Engineer: What surface does this nanobody cover on its target, enamine/imine deaminase?

The target sequence is: MIQRFEVGSRFSEMAIHNGVAYLAGQVPLDDTADAYTQTQQVLAEIDKWLAKANSDKSKILMATVYLKEMADYAEMNRAWDEWVAPNNAPPRAAVEAKLANPNWKVEIVVTAAV

The starting nanobody is: EVQLVESGGGLVQPGGSLTLSCAASGSISDVISLAWYRQAPGKKRELVAGIIGLSSIKYMDSVKGRFTISRDNAKNSVYLQMNSLRAEDTAVYYCAAMMWDPVDPDTVYTYWGQGTLVTVSS

Co-folded model of the target and the binder:
């Protein structure tokens, strides 16, 4: 059975099935902030959602980072490196993509073991 | 075009309370986020409080415990209850909604109100 959290009209914020949590893409709350701050906000939301699944960042199975511009790669990494679980860094892809809000500099999608 | 209209600002003494309201011209049930920002004279606009999705809430540290953000989807409204007000809370307060554009629902924008002035002085 699939457990779903905060089901909206277009998407759910999280789904859990067979011991894996799938998070919706996490986006910054403050889209006026710089890439470092936007990344911190996204990572904090990931922590909150993982905790609701009785999981944590050490159990992330895959992370995909979407950057509006690769010029922000270093600032995104600065926030990431401060946050990542010691000795449990997840597999990660970081790619450039046009995001649905032109002021979002970053969006991050994760899956995690429960 | 989504319109946001703030109300409830005014002059209040330190230690007092105000409730700010923000009425949206359309549904806020499926917004990405709702937030209050403020801008004091000569300062950058700063995030005060936000609701992300349905239930994830964030406050700036200086207002935590004093301010409460809430929403009423039936009234298409978002609120900021401000208690224990201090002089440094004096600012223009702006409501913001991050949501899909009603005309182009494949695009997300942040829509802003025009602001409401809160003055805290003895």
């Amino acid at each position: 059975m699939i457990q779903r959290f905060e089901v909206g009209s277009r998407f759910s914020e999280m789904a859990i099935h067979n011991g894996v949590a799938y998070l919706a893409g996490q986006v910054p709350l403050d889209d006026t902030a710089d890439a470092y701050t936007q990344t911190q906000q996204v990572l904090a939301e990931i922590d909150k959602w993982l905790a609701k699944a009785n999981s944590d960042k050490s159990k992330i199975l895959m992370a995909t980072v979407y950057l509006k511009e690769m010029a922000d790669y270093a600032e995104m990494n600065r926030a990431w490196d401060e946050w990542v679980a010691p000795n449990n860094a997840p597999p990660r892809a970081a790619v450039e993509a046009k995001l649905a809000n032109p002021n979002w500099k970053v969006e991050i999608v994760v899956t995690a073991a429960v | 075009e989504v319109q946001l209209v703030e109300s409830g600002g005014g002059l209040v003494q330190p230690g007092g309370s105000l409730t700010l309201s923000c009425a949206a011209s359309g549904s806020i049930s499926d917004v990405i986020s709702l937030a209050w920002y403020r801008q004091a004279p000569g300062k950058k606009r700063e995030l005060v409080a936000g609701i992300i999705g349905l239930s994830s809430i964030k406050y700036m540290d200086s207002v935590k415990g004093r301010f409460t953000i809430s929403r009423d989807n039936a009234k298409n409204s978002v609120y900021l209850q401000m208690n224990s007000l201090r002089a440094e809370d004096t600012a223009v307060y702006y409501c913001a909604a991050m949501m899909w554009d009603p005309v182009d629902p494949d695009t997300v924008y942040t829509y802003w109100g025009q602001g409401t002035l809160v003055t805290v002085s003895s």

Analyst: Mostly loops, around target F11, L29 and W104, plus a helix carrying E45 and K48. Hydrophobic patches mix with acidic residues such as target E6 and D31. Numbering is sequential along each chain, with no antibody scheme. All structures, and all gains or losses in binding, are computed rather than measured.

Engineer: What do I52L and G53R do together in CDR2?

Analyst: The modelled interaction gets stronger, so both enter the baseline, the best design so far. Leucine keeps isoleucine's contacts with target L29 and E45. Where glycine only grazed target E13, arginine forms a salt bridge and also lies against target F11. Binder L47 gains target D30, while binder Y109 leaves target P102. The bridge plausibly helps, but this round isolates neither mutation.

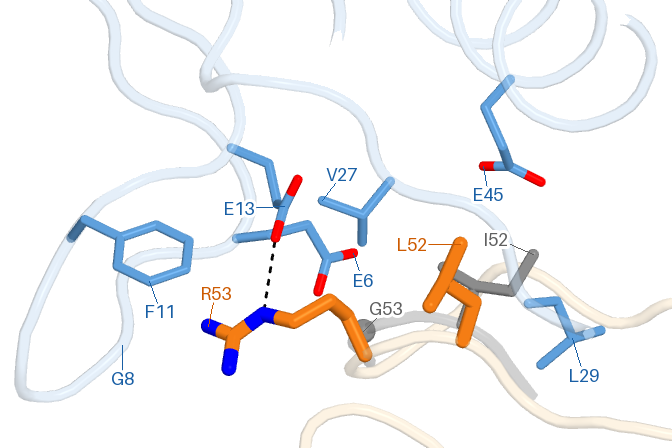
I52L and G53R near target F11, E13, L29 and E45, with old side chains gray, new ones orange and target residues blue. The close-ups each come from a single predicted structure, whose polar contacts are dashed; the text counts only contacts that most of the models share.

Engineer: And S33Y, in CDR1?

Analyst: It scores far below the baseline. Serine just brushes target L29, and with tyrosine the binder cannot be placed reliably. The ring may not fit.

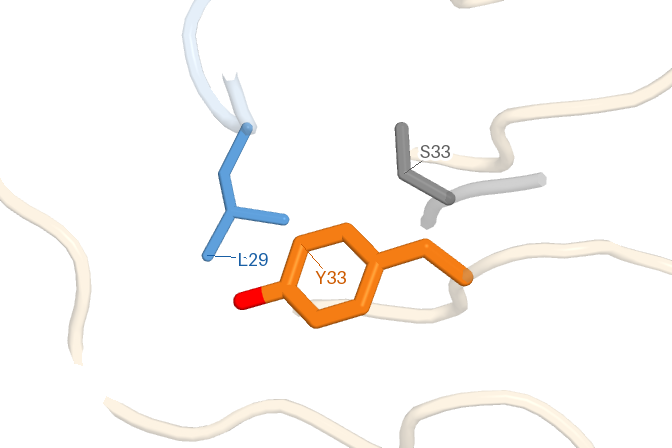
S33Y beside target L29.

Engineer: What about V108I, in CDR3?

Analyst: The predicted effect is positive, and the mutation is kept. Both side chains rest against target A100, N101 and W104, although valine's backbone hydrogen bond to A100 is missing in this prediction. The extra carbon may fill the patch better.

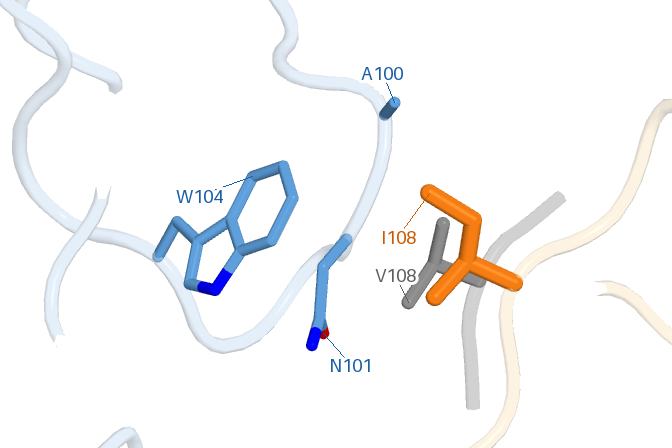
V108I against target A100, N101 and W104.

Engineer: How does I51W fare in CDR2?

Analyst: It is far less likely to bind, by the model. Isoleucine scarcely reaches target L29, and tryptophan yields no dependable complex. Its bulk might distort the nanobody itself.

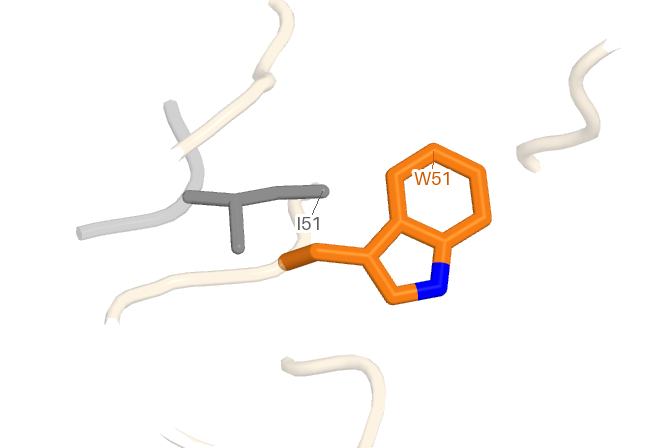
I51W, with no target residue near enough to draw.

Engineer: And S55R, in the same loop?

Analyst: It is predicted to bind more weakly. Serine hydrogen-bonds to target E6, whereas arginine finds no lasting partner. Reach apparently matters more here than complementary charge.

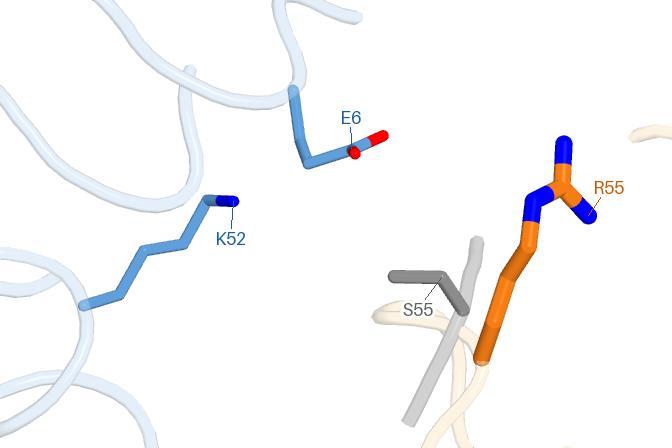
S55R near target E6 and K52.

Engineer: What about L54T in CDR2 with M98H in CDR3?

Analyst: The modelled interaction gets much weaker. Threonine replaces leucine's packing against target E6 with a hydrogen bond, while binder S55 loses its own bond to that glutamate. Methionine spanned target D31 and W104, but histidine keeps only D31. Either mutation could be responsible.

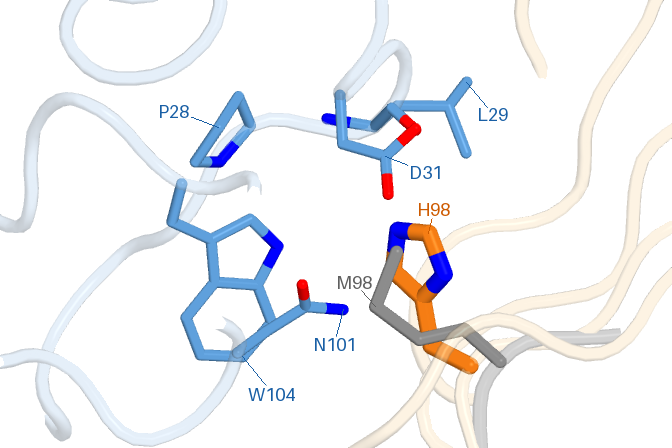
M98H near target D31 and W104.

Engineer: And K58N, in CDR2?

Analyst: It is predicted to bind more tightly and joins the baseline. Asparagine retains lysine's contact with target L29 and adds hydrogen bonds to target E45 and K48. An amide both donates and accepts, which probably suits this oppositely charged pair. Binder L54 also gains a backbone hydrogen bond to target E6.

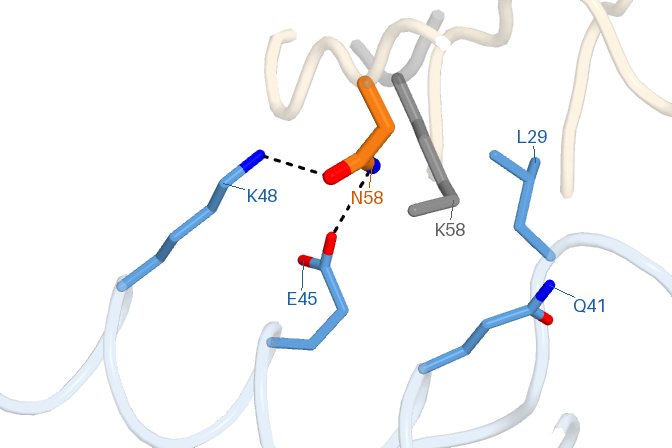
K58N with target L29, E45 and K48.

Engineer: What does R53L do?

Analyst: It scores below the baseline. Leucine still touches target F11 and E13 but cannot form the salt bridge, suggesting that the charge matters. Hydrogen bonds from binder D30 to target S9 and binder L54 to target E6 also disappear.

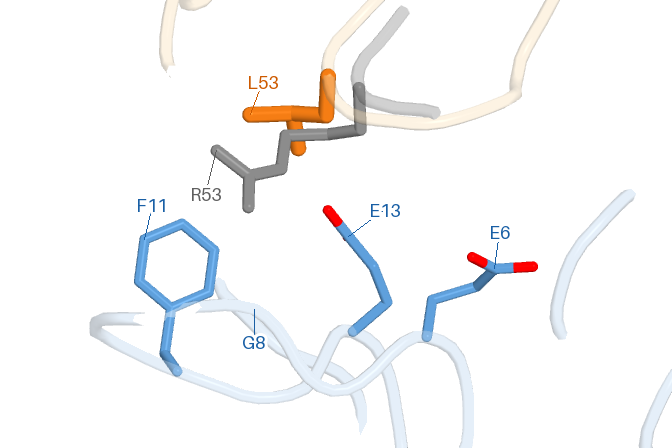
R53L beside target F11 and E13.

Engineer: How about G50K with L54I, both in CDR2?

Analyst: The predicted effect is strongly negative. Glycine hardly met target L29, while lysine presses against it and bonds to its backbone. Isoleucine stays against target E6 without leucine's backbone bond. Binder Y37 loses its hydrogen bond to target D30, and binder L47 and L52 lose target L29 and E45, respectively. Lysine may wedge the surfaces apart, though the two effects cannot be separated.

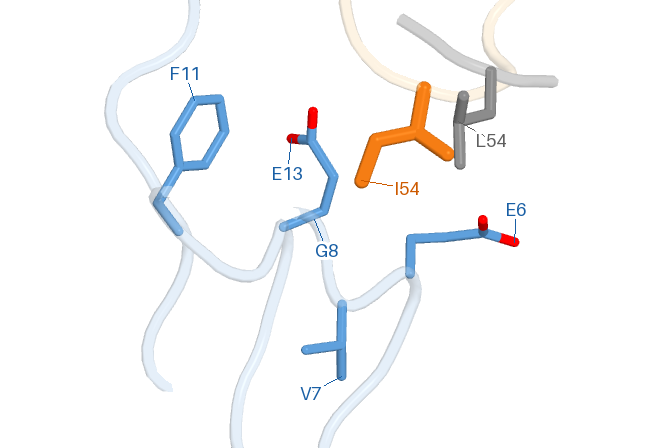
L54I near target E6, G8 and F11.

Engineer: And L52Y?

Analyst: The modelled interaction gets weaker. Tyrosine keeps target L29 and E45, adds target V27 and P28, and hydrogen-bonds to that loop's backbone. However, binder L54 and S55 lose their hold on target E6, so accommodating the ring may displace CDR2.

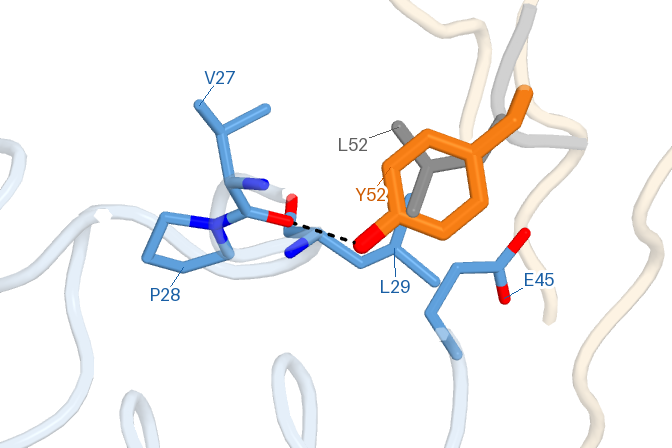
L52Y among target V27, P28, L29 and E45.

Engineer: What about I32N, in CDR1?

Analyst: Predicted binding is about unchanged, and the baseline stays. Isoleucine skims target V27 and W104, while asparagine settles against W104. Binder R53 gains a bond to the backbone of target G25, but binder L54 loses its bond to target E6 and binder W100 leaves target F11. These shifts may cancel.

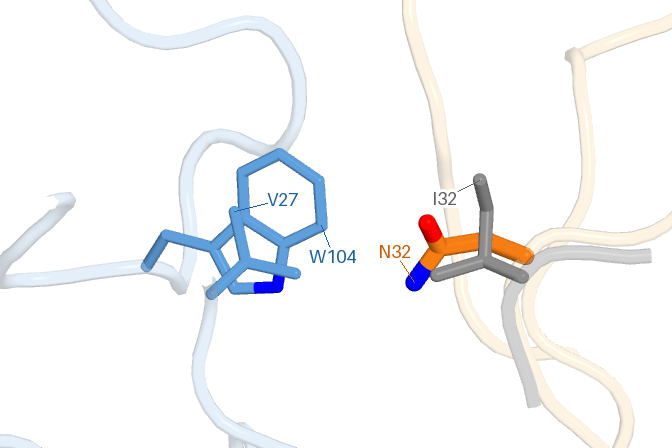
I32N near target V27 and W104.

Engineer: And S56Y, in CDR2?

Analyst: It is predicted to bind much more weakly. Serine's hydrogen bond to target E45 gives way to a ring against target K48. Binder I57 and N58 lose their bonds to that lysine, and N58 also leaves target L29. Bulk seems to disrupt the polar network along the helix.

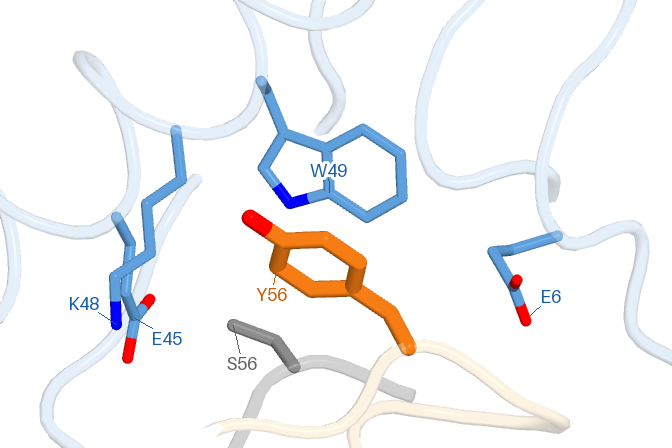
S56Y beside target E45 and K48.

Engineer: What does L54V do?

Analyst: It scores about level with the baseline, which keeps leucine. Valine gives up the backbone bond and most of the contact with target E6, so these appear dispensable on their own.

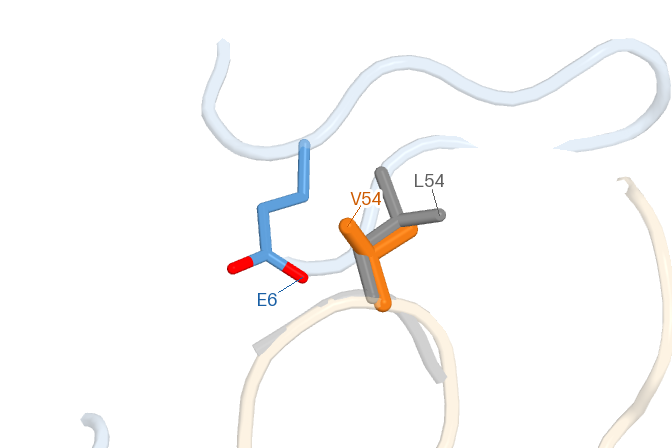
L54V beside target E6.

Engineer: How about S33K with I108E?

Analyst: The pair scores far below the baseline. Unlike serine, lysine lies firmly against target L29, bonds to its backbone and forms a salt bridge with target D31. Glutamate still touches target A100 but loses N101, W104 and the A100 backbone bond present in this baseline. Binder Y37 and I57 lose hydrogen bonds, and binder M98 leaves target D31. Crowding at 33, a charge at 108, or both could explain it.

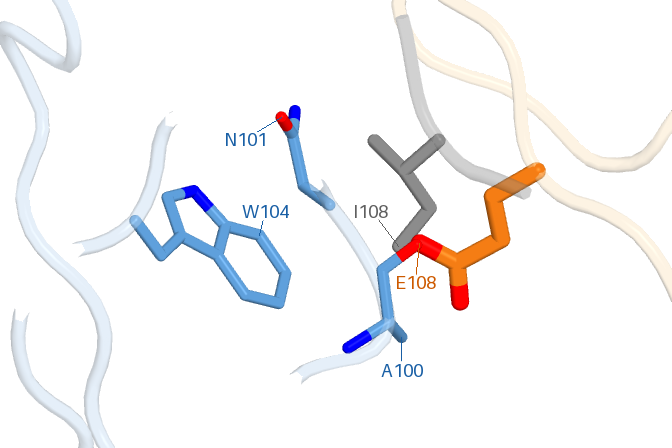
I108E near target A100, N101 and W104.

Engineer: And D30L, in the binder's CDR1?

Analyst: By the model, it is less likely to bind. Aspartate hydrogen-bonds to target S9, while leucine makes no stable contact, which probably explains the drop. Binder I32 gains packing against target W104, but binder L54 loses its bond to target E6.

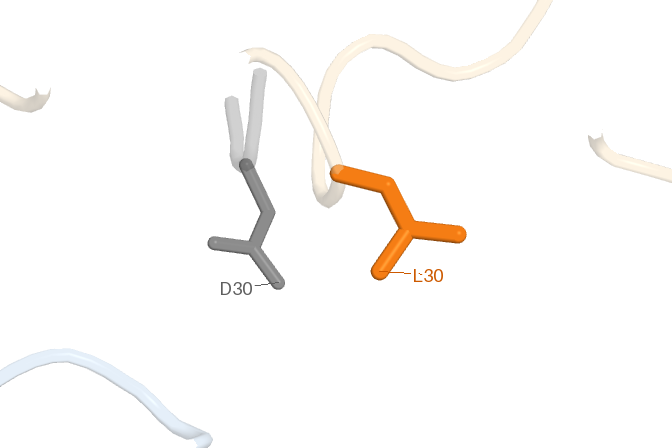
D30L, with the old binder laid onto the new pose and no target residue near enough to draw.

Engineer: What about L52F?

Analyst: The predicted effect is negative. Phenylalanine adds target V27 to leucine's contacts, while binder L54 loses packing against target E6. Since L54V tolerates a similar loss, the contacts leave this partly unexplained, but both aromatics fare worse than leucine.

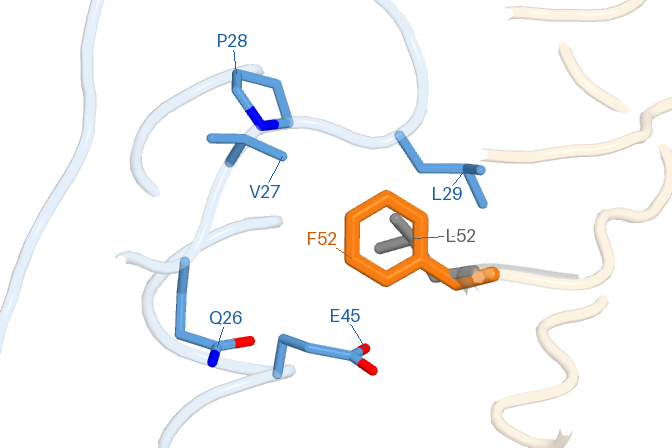
L52F among target V27, L29 and E45.

Engineer: And R53Q with I108Y?

Analyst: The modelled interaction gets far weaker. Glutamine keeps target F11 and E13 without the salt bridge. Tyrosine retains target N101, W104 and the backbone bond to A100, but no longer packs against that alanine. Binder W100 leaves target F11, and binder L54 loses its bond to target E6. Neither mutation can be blamed alone.

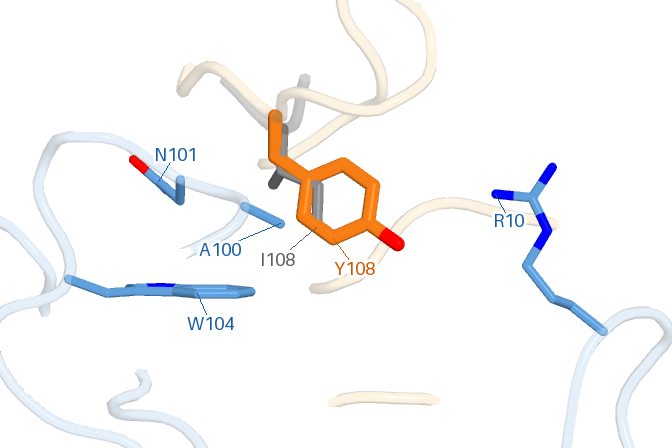
I108Y near target R10, A100, N101 and W104.

Engineer: Which design is best overall?

Analyst: The one carrying I52L, G53R, V108I and K58N. It is predicted to bind far more tightly than the start, with a confidently modelled interface.

Its sequence is: EVQLVESGGGLVQPGGSLTLSCAASGSISDVISLAWYRQAPGKKRELVAGILRLSSINYMDSVKGRFTISRDNAKNSVYLQMNSLRAEDTAVYYCAAMMWDPVDPDTIYTYWGQGTLVTVSS

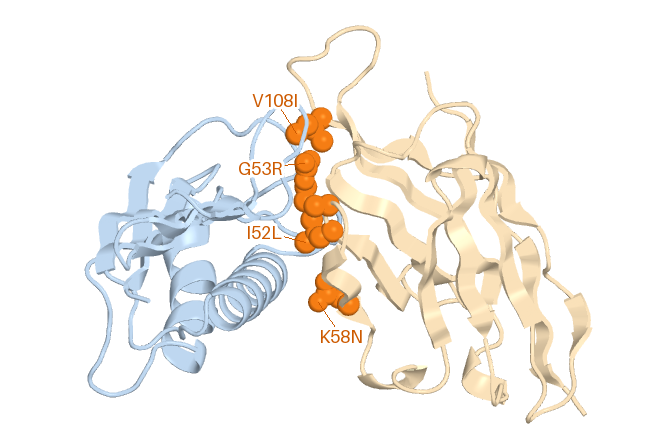
The final complex, target pale blue and binder pale orange, with side chains that differ from the start as orange spheres.

Engineer: So what does this target want from a binder?

Analyst: The predictions favor a CDR2 with leucine at 52 against target L29, arginine at 53 for target E13, small hydrogen-bonding side chains at 55 and 56 for target E6 and E45, and an amide at 58 between target E45 and K48. In CDR3, they favor isoleucine at 108 against target A100 and W104. Binder D30, M98 and W100, with framework Y37 and L47, supply further contacts, though of these only D30 is mutated alone.

They argue against aromatics at binder positions 33, 51, 52 and 56, arginine at 55, and removing the charge at 30 or 53. Binder positions 32 and 54 each tolerate a substitution. A new contact is best judged across the whole interface, because several mutants gain one locally, lose others elsewhere and score lower.